# A minibinder against acetylserotonin O-methyltransferase

Target, acetylserotonin O-methyltransferase from Sauria (possibly a single domain): MQRLLEACVGLKLLTLESKDGKDLYQNTDFTNLYLAKSSPKSQYYSMKFYSEVVYPSMQYLPDAVRKGKNQIPSIFGSASNKTFEIIYRSKEKLQTFSNFMNELWPVVGREVLSAFDLSQFPLICDLGGDFFKDPFPEADLYILARILHDWSDERCSQLLHKVYQACKPGGCVVIVEVLLDEDRRGPLAAHIYSLLMLLYTEGKERSTTEFNVLLCKAGFQEVELKKGSLFHIILGRK

Starting minibinder, 75 residues: MIIDPDNITEEQLDELLDELLSELYGYGSPEGVLKSQEEYENLEPSDPDYEAKAIEFAQALGKFMSADDIEELFG

Modelled complex:
């Protein structure tokens, strides 16, 4: 415990005050904002997902590259090669995954609100559930945040076609993703995320041009890119 | 090394994968965590990249700290 507390001081996660021969440790502002579980900006579930899934799974990346397919059976010790089937079979895994996704929502919302004025869209649908099986409610705006990167181009086309059919005339779809540069030379973070998609999913990270092709095939027009800080936003109009 | 994707040898692929894994584990190494911290700390809170870098640093800490450790230490 002593060595861990001192390392946290060195990392500026804690402060140390020595008083009357007693060591007292206190959270820094960073720790209170991003690490404390109760904070509205907490990354607690992101850290849990990285600790339990992402870092242990990297050992299987060579096999994923050699075989051109995900390593879900090796990573999760399951006969199924479908991550969502495995996640939904475990109450604990489902809760951790859901909580991790919920930590992304404040970030996604701020990036979307910074990109454009949502007052134009009286009905907004944020996709959840089994979006390949369940019908979509009719809405003016659909938000697909960190969804399309899980799926092949064929599955993305199926989903976007479904969204297009449910979308009201004059409505929009918004895609929120990390983007590869058009010249494929970066950013490095997008390349790393795309390799992680190879480990866990059937999908990949994509460039703006690749999303434009998918949106246009589904019938969306007037495709716009709005750059964010963590995520970028691509809008298509019906 | 120069790699032709259409004519890659098993030896070239082995070397490339070893380099890739070394680089990826470097992000979770002590040096990678310290580099991620430095990137976050060099930004002003008003910088558009501030939150993204703070999140990257928090994710890098997941290599060394379990969720139970974080909850026990930080609340």
């Amino acid at each position: 415990m002593q060595r861990l507390l001192e390392a946290c001081v060195g990392l500026k996660l804690l402060t140390l005050e020595s008083k009357d021969g007693k060591d007292l440790y206190q959270n820094t502002d960073f720790t209170n904002l991003y690490l404390a579980k109760s904070s509205p900006k907490s990354q607690y579930y992101s850290m849990k997902f990285y600790s339990e899934v992402v870092y242990p799974s990297m050992q299987y990346l060579p096999d994923a590259v050699r075989k051109g397919k995900n390593q879900i059976p090796s990573i999760f010790g399951s006969a199924s090669n479908k991550t969502f089937e495995i996640i939904y079979r475990s109450k604990e895994k489902l809760q951790t995954f859901s909580n991790f996704m919920n930590e992304l929502w404040p970030v996604v919302g701020r990036e979307v609100l910074s990109a454009f004025d949502l007052s134009q869209f009286p009905l907004i649908c944020d996709l959840g559930g089994d979006f390949f099986k369940d019908p979509f409610p009719e809405a003016d705006l659909y938000i697909l945040a960190r969804i399309l990167h899980d799926w092949s181009d064929e599955r993305c086309s199926q989903l976007l076609h479904k969204v297009y059919q449910a979308c009201k005339p004059g409505g929009c779809v918004v895609i929120v993703e990390v983007l590869l540069d058009e010249d494929r030379r970066g950013p490095l973070a997008a390349h790393i995320y795309s390799l992680l998609m190879l480990l866990y999913t059937e999908g990949k990270e994509r460039s703006t041009t690749e999303f434009n092709v998918l949106l246009c095939k589904a019938g969306f027009q007037e495709v716009e890119l709005k750059k964010g800080s963590l995520f970028h936003i691509i809008l298509g109009r019906k | 090394m120069i790699i032709d994707p259409d004519n890659i040898t098993e030896e070239q692929l082995d070397e490339l994968l070893d380099e890739l894994l070394s680089e990826l584990y470097g992000y979770g190494s002590p040096e990678g965590v310290l580099k991620s911290q430095e990137e976050y700390e060099n930004l002003e809170p008003s910088d558009p990249d501030y939150e993204a870098k703070a999140i990257e640093f928090a994710q890098a800490l997941g290599k060394f700290m379990s969720a139970d450790d974080i909850e026990e230490l930080f609340g």

The site is largely helical. Binder helix 1 lies along target M58, P62 and R66 and reaches I192 and L195, while helix 2 meets target L11, K12 and F30. Helix 3 crosses target Y34, Q43 and Y50, and helix 4 sits against target L4, L35, Y44 and M47.

Every structure and every effect on binding described here comes from computation, not experiment. Each design adds one mutation to the working design, the best sequence so far.

## Contacts along helices 1, 3 and 4

Q: Is Y27→V, in helix 1, predicted to make this a weaker binder?

A: Not weaker, just about equivalent. Y27 rests against target L188 and I192, whereas the shorter valine makes no lasting contact. The tyrosine's packing therefore seems to contribute little, and the working design is unchanged.

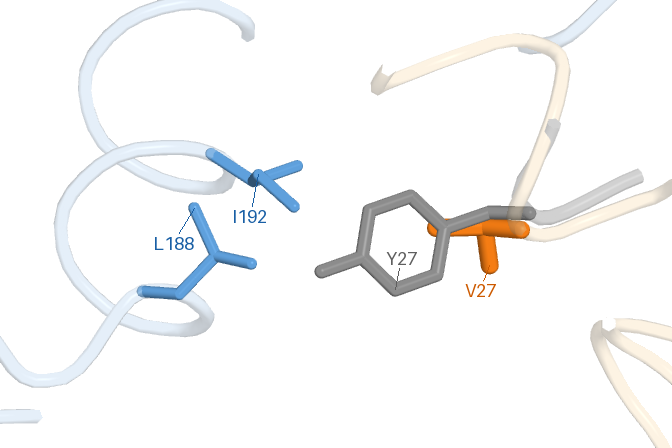
Y27→V beside target L188 and I192, with the old side chain gray, the new one orange and target residues blue. The close-ups each come from a single predicted structure, whose polar contacts are dashed; some don't hold up in repeat predictions, and the text doesn't count them.

Q: How does E71→D, in helix 4, fare compared with the working design?

A: It fares better in the prediction, and D71 is carried forward. Glutamate forms a salt bridge with target K37 and a hydrogen bond with Y44. Aspartate, one methylene shorter, keeps the hydrogen bond but pairs with target K48 and packs against it. The shorter acid may suit this pair of partners better, although packing also shifts elsewhere, with binder Y25 reaching target Y55 and binder I55 reaching target V107.

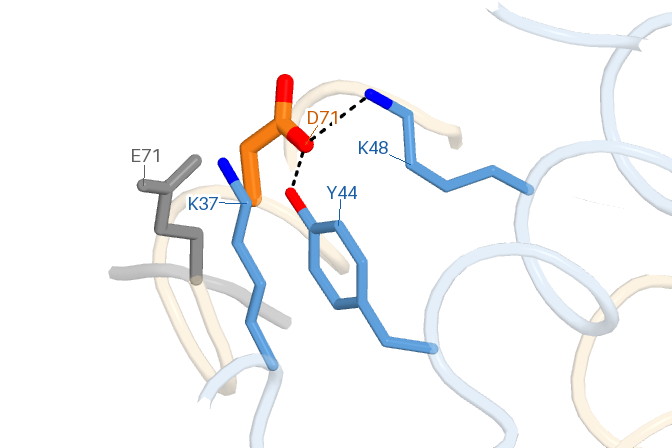
E71→D among target K37, Y44 and K48.

Q: Might F57→M, in helix 3, be expected to bind the target more poorly?

A: No; binding should be similar. The phenyl ring touches target L13 and F30, and methionine retains only F30. Binder V33 and L34 meanwhile gain contact with target L11, which may offset the loss. The working design keeps F57.

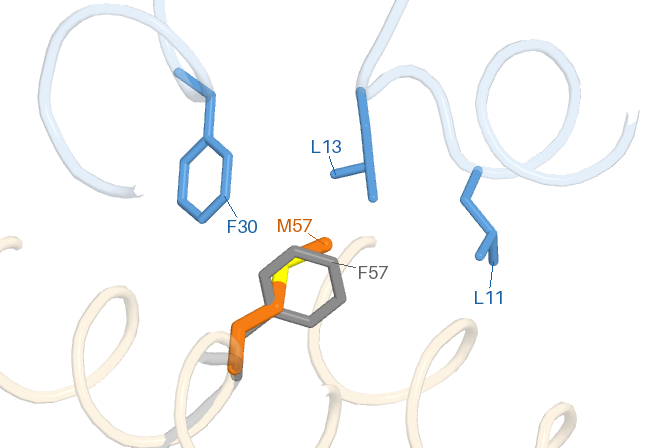
F57→M near target L11, L13 and F30.

Q: Could L13→D, in binder helix 1, give a tighter hold on the target?

A: No, a looser hold is predicted, so leucine stays. It lies against target R66, and aspartate exchanges that packing for a salt bridge. Binder E10, however, loses its own bridge to R66. The new acid probably competes for an arginine that already has partners, while giving up useful nonpolar surface.

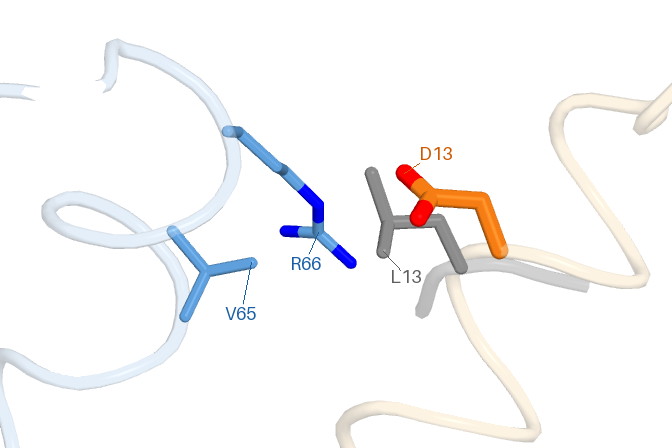
Binder L13→D beside target V65 and R66.

Q: Does L24→R, further along helix 1, weaken predicted binding?

A: No, it comes out about the same, and L24 is retained. Leucine sits against target M58 and I192, while arginine finds no stable partner on this hydrophobic patch. A hydrogen bond gained between binder Q59 and target Y50 may compensate, or the leucine's packing may simply be dispensable.

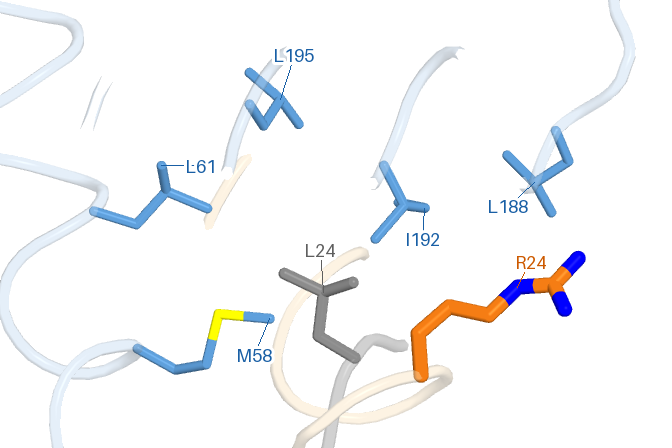
L24→R with target M58, L61, L188, I192 and L195.

Q: How does D71→F, in helix 4, compare with the working design?

A: It fares far worse in the prediction, and D71 remains. The ring spreads over target L35, A36, K37, Q43, Y44 and M47, but cannot reproduce the aspartate's hydrogen bond to Y44 or its salt bridge with K48. Binder L61 also loses contact with target L35 and M47. Broad packing appears to be a poor substitute for these polar links, especially when it displaces existing contacts.

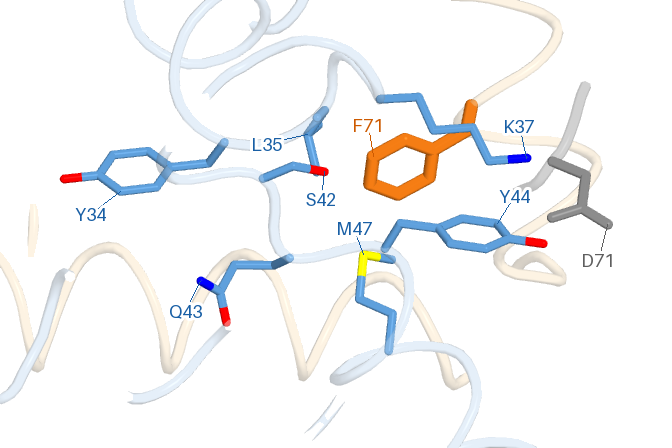
D71→F among target residues including L35, K37, Q43, Y44 and M47.

Q: Might Y27→M, in helix 1, be expected to bind more poorly?

A: No; it should bind better, and M27 joins the working design. By this stage Y27 has no persistent target contact, whereas methionine settles against target I192. Its long, flexible, nonpolar chain plausibly reaches a surface that valine is too short for and that the rigid tyrosine ring meets unreliably.

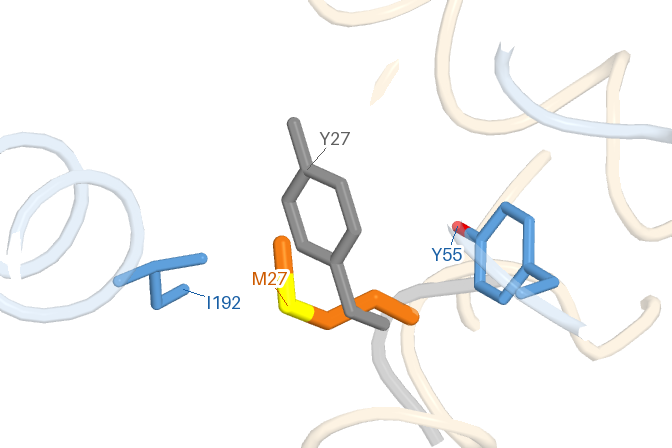
Y27→M with target Y55 and I192.

## Helix 2 and the surface around target Q43 and Y44

Q: Could S36→T, in helix 2, tighten the binder's hold?

A: No, the modelled hold is looser, so S36 stays. Neither residue makes a consistent contact with the target, and the contacts do not explain the result. Threonine's β-branch is generally less comfortable in a helix, so an effect within the binder is possible.

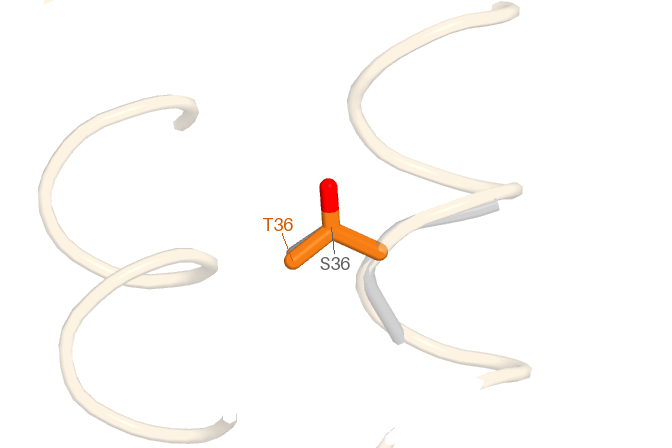
S36→T, with no target residue close enough to be drawn.

Q: Is I55→E, in helix 3, predicted to make a weaker binder?

A: Yes, a far weaker one, and I55 is kept. Isoleucine touches target Q43, V107 and L230, while glutamate holds on to Q43 alone. Nearby, binder P48 loses its backbone hydrogen bond to target S229, and binder A52 parts from target S229 and L230. A charge on this partly hydrophobic surface likely carries a desolvation cost and loosens the contact with the adjoining target loop.

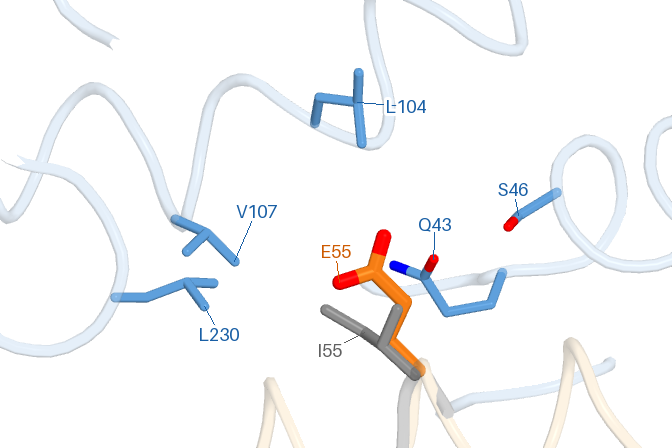
I55→E with target Q43, S46, L104, V107 and L230.

Q: How does D71→E fare now that the working design contains M27?

A: It is predicted to fare far worse, so aspartate stays. Glutamate returns to target K37 and gives up the links to Y44 and K48. The contacts of binder Y25 with target Y55 and binder I55 with target V107 also disappear. Since both acids carry the same charge, the difference seems to lie in where the side chain places it.

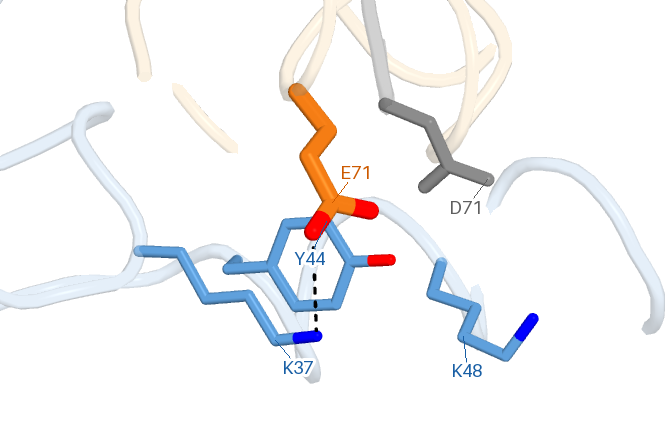
D71→E among target K37, Y44 and K48.

Q: Should poorer binding be expected from A60→I, in helix 3?

A: No; binding should be much the same. Alanine only grazes target Y55, and the larger isoleucine does no more. The extra carbons apparently find little to bury, and the working design retains A60.

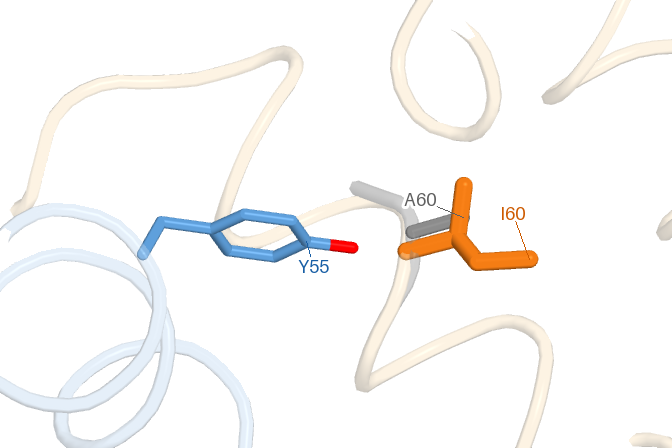
A60→I near target Y55.

Q: Could E51→Y, also in helix 3, give a firmer grip on the target?

A: No, the computed grip is looser, and E51 remains. Glutamate forms a salt bridge with target R110, which tyrosine trades for packing against target Y34 and V107. The charge pair seems to be worth more, although binder Y25 and A52 also lose contacts, with target Y55 and S229 respectively.

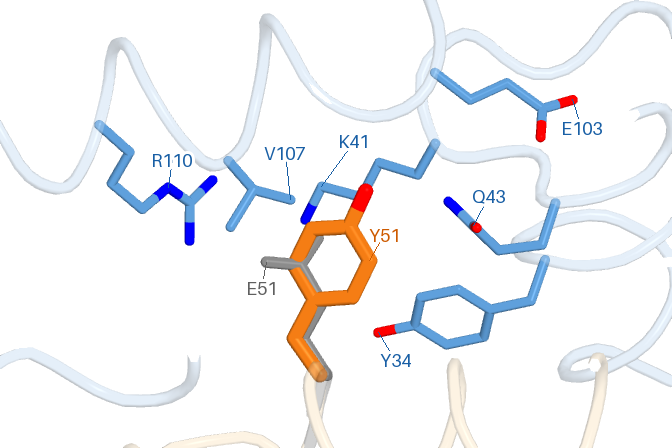
E51→Y with target residues including Y34, K41, V107 and R110.

## Helix 4 and the hydrophobic face of helix 1

Q: Does F74→R, in helix 4, weaken predicted binding?

A: Yes, by a large margin, so F74 is retained. Its ring nestles among target T31, L35, Y44 and M47, and its backbone forms a hydrogen bond with the backbone of target K37. Arginine loses all of these and touches target N27 instead. The largely nonpolar pocket probably cannot accommodate a charged group, and new hydrogen bonds from binder Q59 and D68 do not make up the difference.

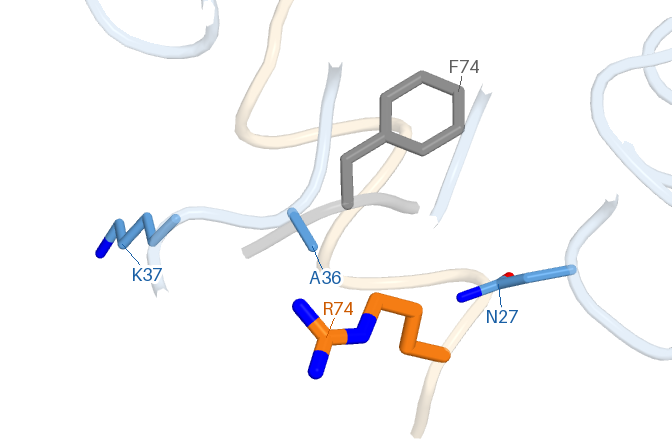
F74→R near target N27, A36 and K37, with the old binder laid onto the new pose.

Q: How does L20→W, in helix 1, fare against the working design?

A: Its predicted binding is worse, and L20 stays. Leucine spans target L61 and L195. Tryptophan keeps L195 but exchanges L61 for L188, and binder Q59 loses a hydrogen bond to target Y193. Both side chains are hydrophobic, which suggests that the size or shape of the indole is the problem.

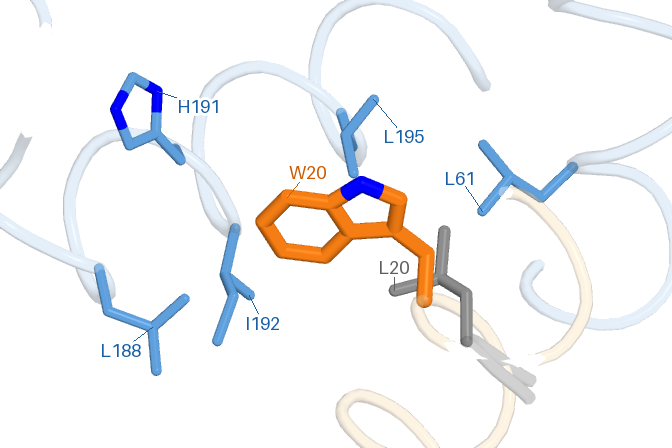
L20→W with target L61, L188, H191, I192 and L195.

Q: Might D69→K, in helix 4, be expected to bind more poorly?

A: Yes, poorer binding is expected, and D69 is kept. Both side chains lean on target L4, so the contacts offer no explanation. Reversing the charge might be unfavorable on a helix that lies near target lysines such as K37 and K48.

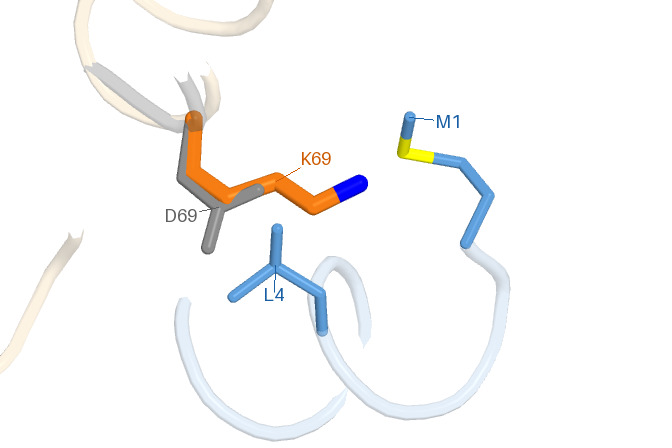
D69→K beside target M1 and L4.

## The aromatic patch at target F30 and Y34

Q: Could A54→V, in helix 3, give the binder a tighter hold?

A: Yes, a tighter hold is predicted, and V54 enters the working design. Alanine and valine both touch target F30 and Y34, but two extra methyl groups probably fill the space against these rings more completely. Binder E51 also gains a salt bridge with target K41, which may contribute, while binder A52 loses contact with target S229.

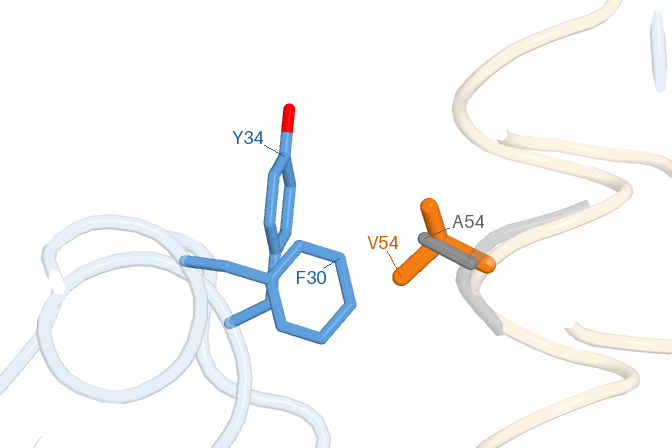
A54→V against target F30 and Y34.

Q: Is Y40→L, in helix 2, predicted to make a weaker binder?

A: Not weaker, just comparable. Leucine rests on target F30 as tyrosine does, suggesting that this contact needs nonpolar surface but neither a ring nor a hydroxyl. The working design keeps Y40.

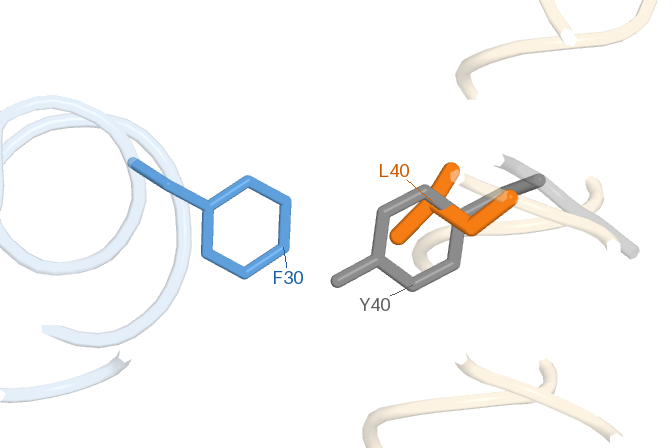
Y40→L beside target F30.

## The whole interface

The best design combines E71→D, Y27→M and A54→V. It is predicted to bind far better than the start, and its interface is modelled with confidence.

Final sequence: MIIDPDNITEEQLDELLDELLSELYGMGSPEGVLKSQEEYENLEPSDPDYEAKVIEFAQALGKFMSADDIDELFG

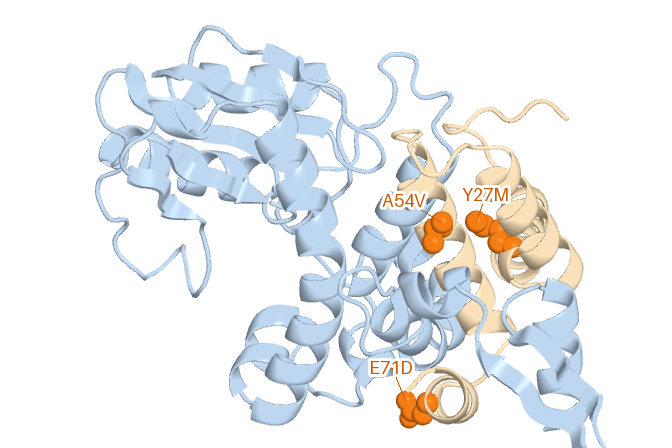
The final complex, with the target pale blue, the binder pale orange and the side chains that differ from the start as orange spheres.

The predictions depend most heavily on three of the binder positions tested. They favor aspartate at 71, facing target Y44 and K48; a hydrophobic side chain such as isoleucine at 55, near target Q43, V107 and L230; and phenylalanine at 74, in the pocket around target L35 and M47. They also favor modest nonpolar side chains with the right reach: methionine at 27 for target I192, valine at 54 for target F30 and Y34, and leucine at binder positions 13 and 20. Binder E51 is best left to pair with target R110, and D69 and S36 are preferred for less clear reasons. Positions 24, 40, 57 and 60 tolerate the one replacement tried at each.

The predictions argue against charge at binder positions 55 and 74, a longer acid or a phenyl ring at 71, tryptophan at 20, and another acid aimed at target R66 from position 13. On this surface, a new contact appears to help only when it is worth more than the ones it displaces.